Editing a minibinder against the sulfurtransferase tum1

The target is the probable 3-mercaptopyruvate sulfurtransferase (tum1) of Schizosaccharomyces pombe.

Target sequence: MFSVGKKISFILPIKGVLQKLKDNAQKTVLLDATWYLPTDTKNGKKEYLESRLPGAQYFDIDEAKDHKNPLPHMLPPADEFASYVGKLGIDRNTNVIIYDRKGFFSSPRVFWTFKVFGHEHVFLFPNAFNAWKTEGLELETGEPRTPKPVVYEGAKLNKDLVASFDDIVKVIESPDAAGVHIVDARAHERFLGNVPESRPGLASGHIPTSINIPFTETTAAGITAPKPEEDLEKVFSSHGLTDKSVPIITSCGSGVTASVLFAALKECGFKDVRVYDESWSGYGKRANEDSSLLATGP

Starting minibinder, 81 residues: SPEEVEKYIIQAKWLFYMAEEYLEEGRYDRALEMVNIALKYAHRAHELSKKYGHTDLAEEAKRLIEEIEKLLQEIEDAMQS

Every structure and outcome here is a computer prediction rather than a laboratory measurement.

The first mutant carries R27Y, in the loop after the binder's first helix. The original arginine makes a salt bridge with target E143 and hydrogen bonds to the backbone of E143 and P144. The verdict on R27Y is reduced predicted binding. The mutant cannot be placed reliably on the target, but losing the charge pair is a plausible cause. The starting design remains the incumbent, the best so far.

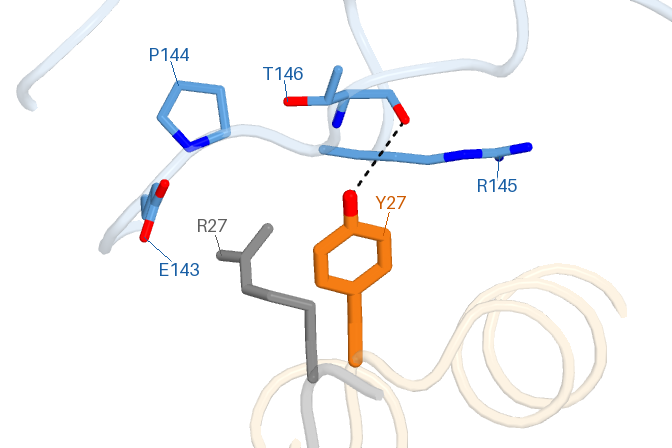
R27Y beside target E143 to T146, with the old side chain gray, the new one orange and target residues blue. The close-ups each come from a single predicted structure, whose polar contacts are dashed; the text goes by what most predictions agree on, which may be fewer bonds.

R27W gives the same arginine's place opposite target E143 to tryptophan. With R27W in place, modelled binding is weaker than for the incumbent. Its contacts are uncertain, though a large neutral ring cannot supply a salt bridge.

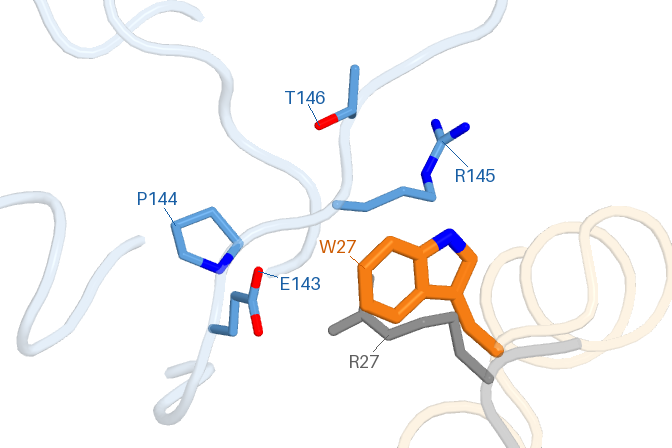
R27W with target E143, P144, R145 and T146.

R27T swaps that arginine, which reaches target E143 and P144, for a small polar threonine. Predicted binding by the R27T variant trails that of the incumbent. No dependable structure emerges; threonine probably lacks both the reach and the charge for this site.

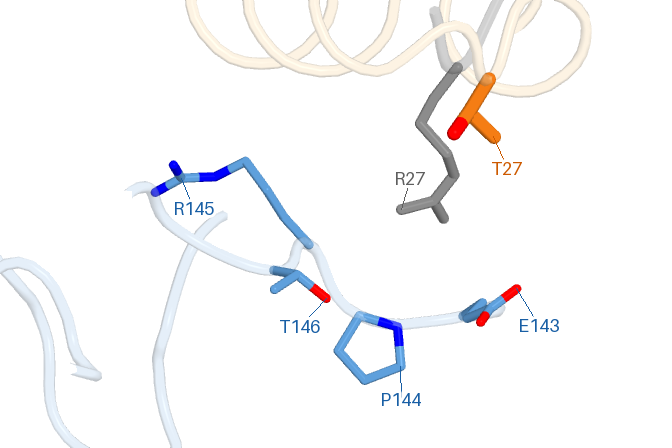
R27T next to target residues E143 to T146.

R27K puts lysine in place of the arginine paired with target E143. The computed verdict on R27K is improved binding. Lysine keeps the salt bridge and the bond to the target's P144 backbone, rests against E143 and adds a hydrogen bond to T146. Elsewhere, binder R30 and M34 settle against target E143 and E140 respectively, while binder Y41 loses a bond to the target's G136 backbone. Lysine seems to deliver the same charge with a better fit, and this mutant becomes the incumbent.

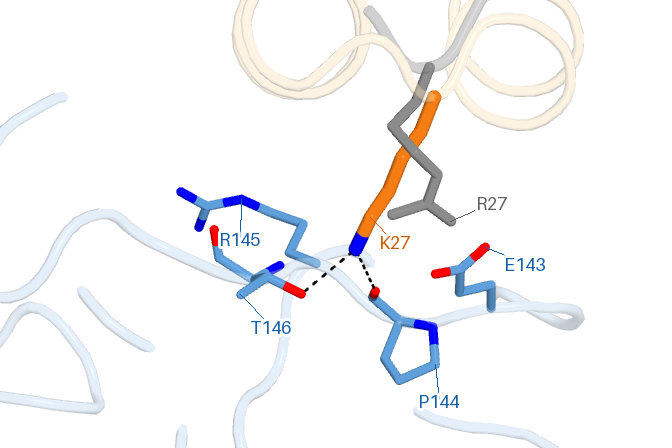
R27K alongside target E143, P144, R145 and T146.

K27M replaces the new lysine, which touches target E143, P144 and T146, with methionine. With K27M in place, binding is predicted to be far weaker than for the incumbent. The complex is too uncertain to read. Methionine is similarly long and flexible, which suggests that lysine's charged tip is what matters.

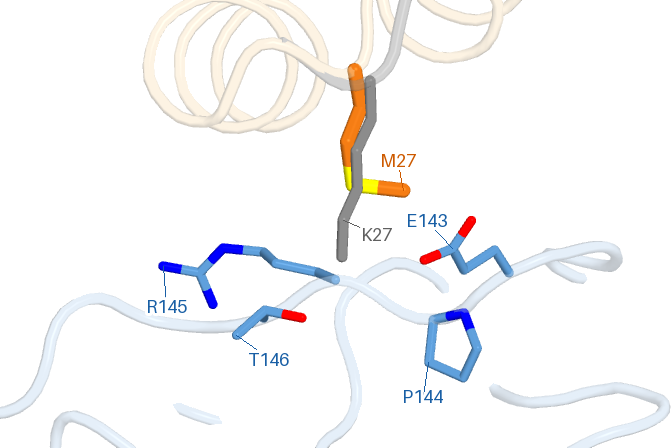
K27M and the target stretch from E143 to T146.

The next mutant combines I10V and M34H. In the binder's first helix, I10 lies against target L18 and K22; in its second, M34 lies against target E140. Modelled binding by this variant falls far behind the incumbent's, and its position on the target is unresolved. Valine may leave a gap and histidine may fit poorly, but the two effects cannot be separated.

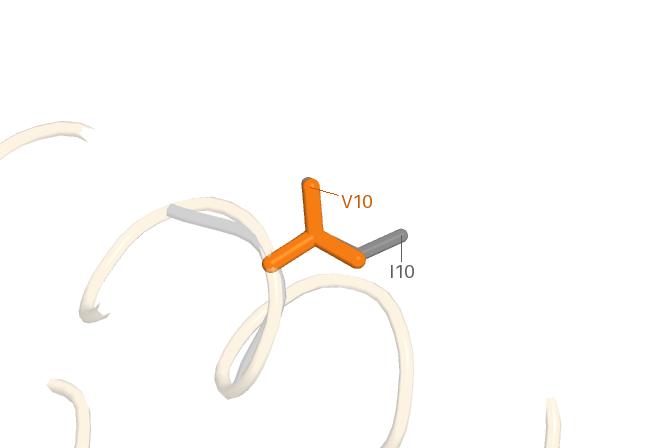
I10V, with the old binder laid onto the new pose and no target residue near enough to draw.

E24Y changes a glutamate late in the binder's first helix that forms a salt bridge with target K148. The verdict on E24Y is sharply reduced predicted binding. There is no trustworthy placement for the tyrosine, but the missing negative charge is a likely reason.

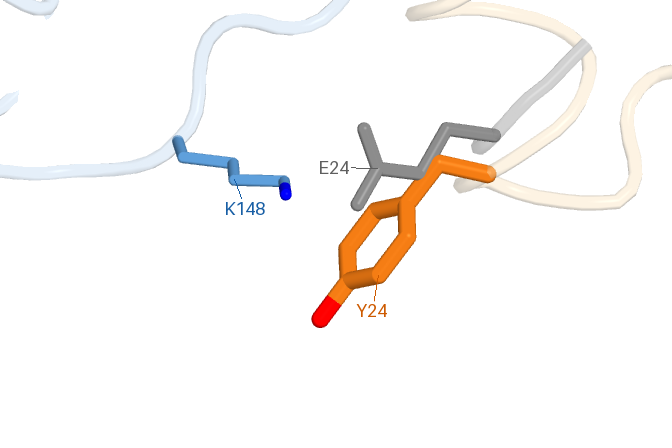
E24Y shown with target K148.

L15I and M18L come together in the first helix, where binder L15 touches target P54 and binder M18 touches target G55 and R145. With both in place, computed binding is far stronger than for the incumbent. I15 still meets target P54, while binder L18 covers P54 and G55 and no longer reaches R145. The branched side chains may fit more snugly around the proline, although neither can be credited alone. Both edits join R27K in the new incumbent.

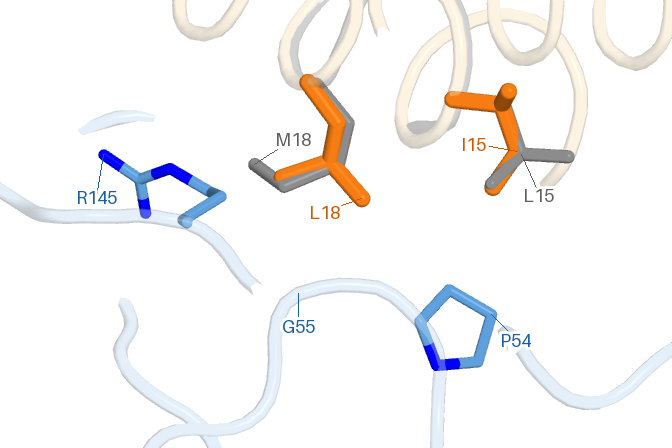
L15I and M18L with target P54, G55 and R145.

I10E puts a glutamate where the binder's isoleucine leans on target L18 and K22. Predicted binding by the I10E variant falls short of the incumbent's. The binder sits differently, and E10 finds no lasting partner. A charged group is probably ill suited to a patch made of leucine and the hydrocarbon stem of lysine.

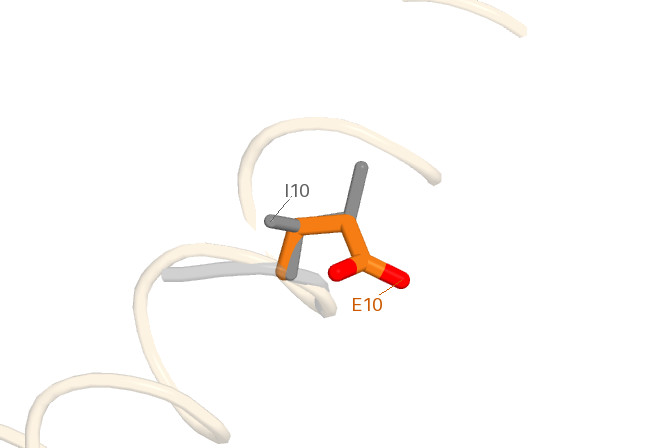
I10E, with the old binder overlaid on the new pose and no target residue close enough to show.

The following mutant pairs I15L, which restores leucine opposite target P54, with Y17S, which replaces a tyrosine resting on target Q26. The modelled verdict on the pair is greatly reduced binding. No reliable arrangement is found. Serine offers much less surface than tyrosine, and the reversal may loosen the fit at the proline, so either or both could be responsible.

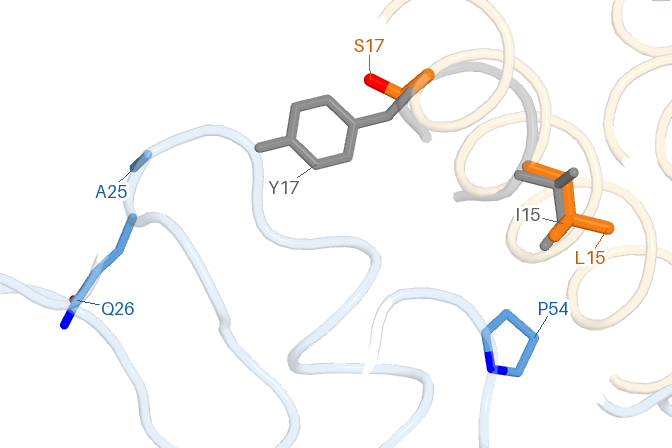
I15L and Y17S with target A25, Q26 and P54.

Q11M and I37L alter the first and second helices. Binder Q11 sits against target W132 and L137, while binder I37 only grazes target E138. With these edits in place, binding is expected to be much stronger than for the incumbent. M11 keeps both neighbours and also reaches target L18, and L37 makes fuller contact with E138. Methionine plausibly suits this hydrophobic cluster better than a polar amide, but the gain belongs to the pair. Both are carried forward.

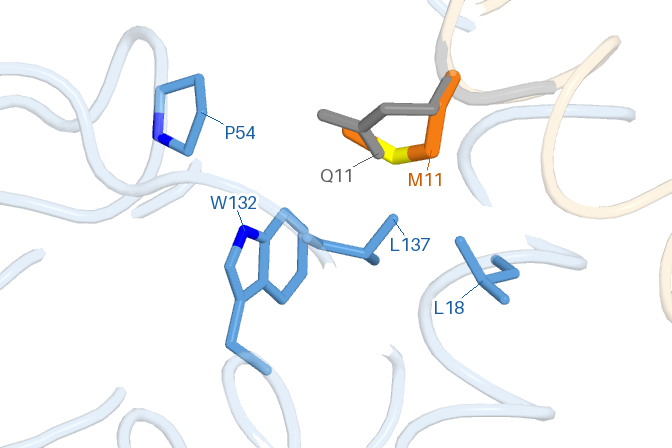
Q11M among target L18, P54, W132 and L137.

K27Y tries tyrosine in the loop of this updated incumbent, where lysine still engages target E143, P144 and T146. Computed binding by the K27Y variant lags behind the incumbent's. The ring lies against target R145, and the tyrosine bonds to the T146 backbone, but the salt bridge is gone. Distant contacts shift too. Binder W14 gains packing against target P54 and W132 but loses A25 and its hydrogen bond to P54. Binder I10 leaves target L18, and binder E6 pairs with target K22. The gains apparently do not repay the losses, again pointing to a preference for positive charge here.

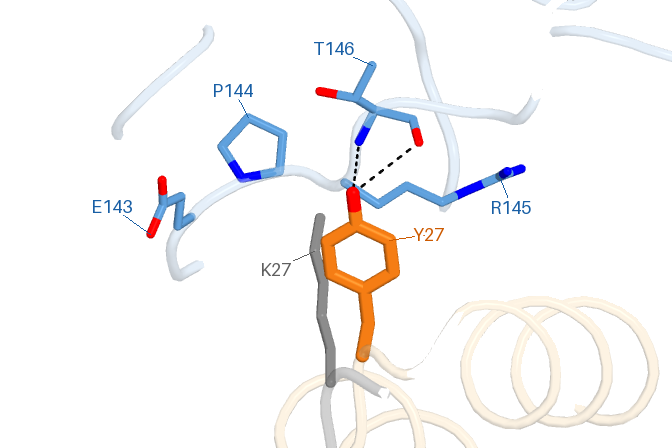
K27Y beside target E143, P144, R145 and T146.

W14M and Y22E exchange two aromatic residues in the binder's first helix. W14 touches target L21, A25 and L30 and bonds to the P54 backbone. Y22 lies against target E140, P144 and R145, with hydrogen bonds to E140 and the backbone of E143 and R145. The verdict on this pair is a large drop in predicted binding. The new contacts cannot be established. Either ring may be hard to replace, and glutamate could also be repelled by target E140 and E143.

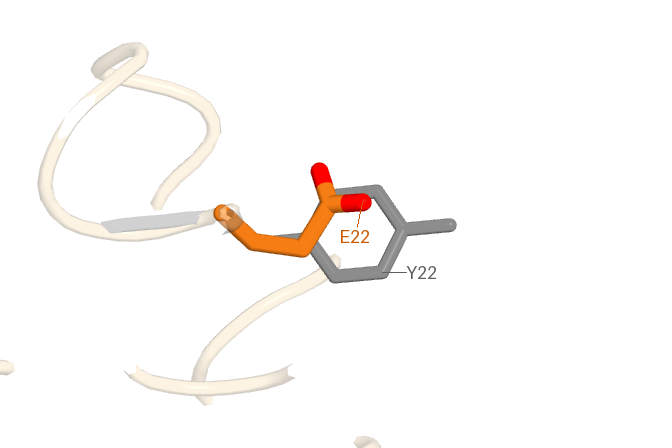
Y22E, with the old binder superimposed on the new pose and no target residue within drawing range.

L18N puts asparagine in place of the binder leucine covering target P54 and G55. With L18N in place, modelled binding is about the same as for the incumbent. The asparagine instead touches target R145 and hydrogen bonds to it, while binder E24 gains packing against target K148. The new contacts seem to offset the lost ones, and the incumbent keeps its leucine.

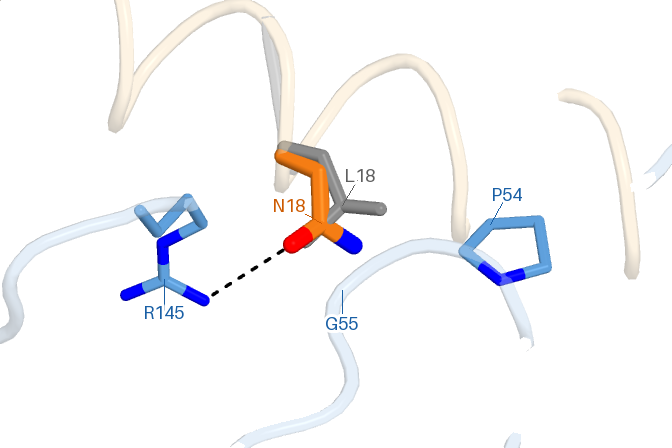
L18N near target P54, G55 and R145.

The best design overall carries Q11M, L15I, M18L, R27K and I37L. It is predicted to bind far better than the start, and its interface is modelled with confidence.

Final sequence: SPEEVEKYIIMAKWIFYLAEEYLEEGKYDRALEMVNLALKYAHRAHELSKKYGHTDLAEEAKRLIEEIEKLLQEIEDAMQS

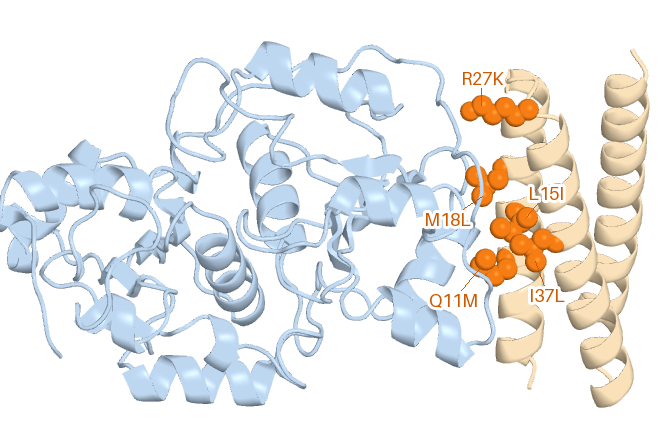
The final complex, with the target pale blue, the binder pale orange and side chains that differ from the start as orange spheres.

For this target, the predictions favor a largely hydrophobic face on the binder's first helix. That means isoleucine at 10 against target L18 and K22, methionine at 11 against target W132 and L137, and isoleucine at 15 on target P54. Position 18 accepts leucine or asparagine. The favored design also keeps aromatic W14, Y17 and Y22, and has leucine at 37 against target E138. Most of these choices were tested in pairs, so their individual weights are uncertain.

Along the target loop from E143 to K148, the predictions favor complementary charges: a positive side chain at binder position 27, preferably lysine, and glutamate at 24. The changes to avoid in the binder are neutral residues at 27, tyrosine at 24, glutamate at 10, the combination of I10V and M34H, and the paired edits that strip aromatic rings from the first helix.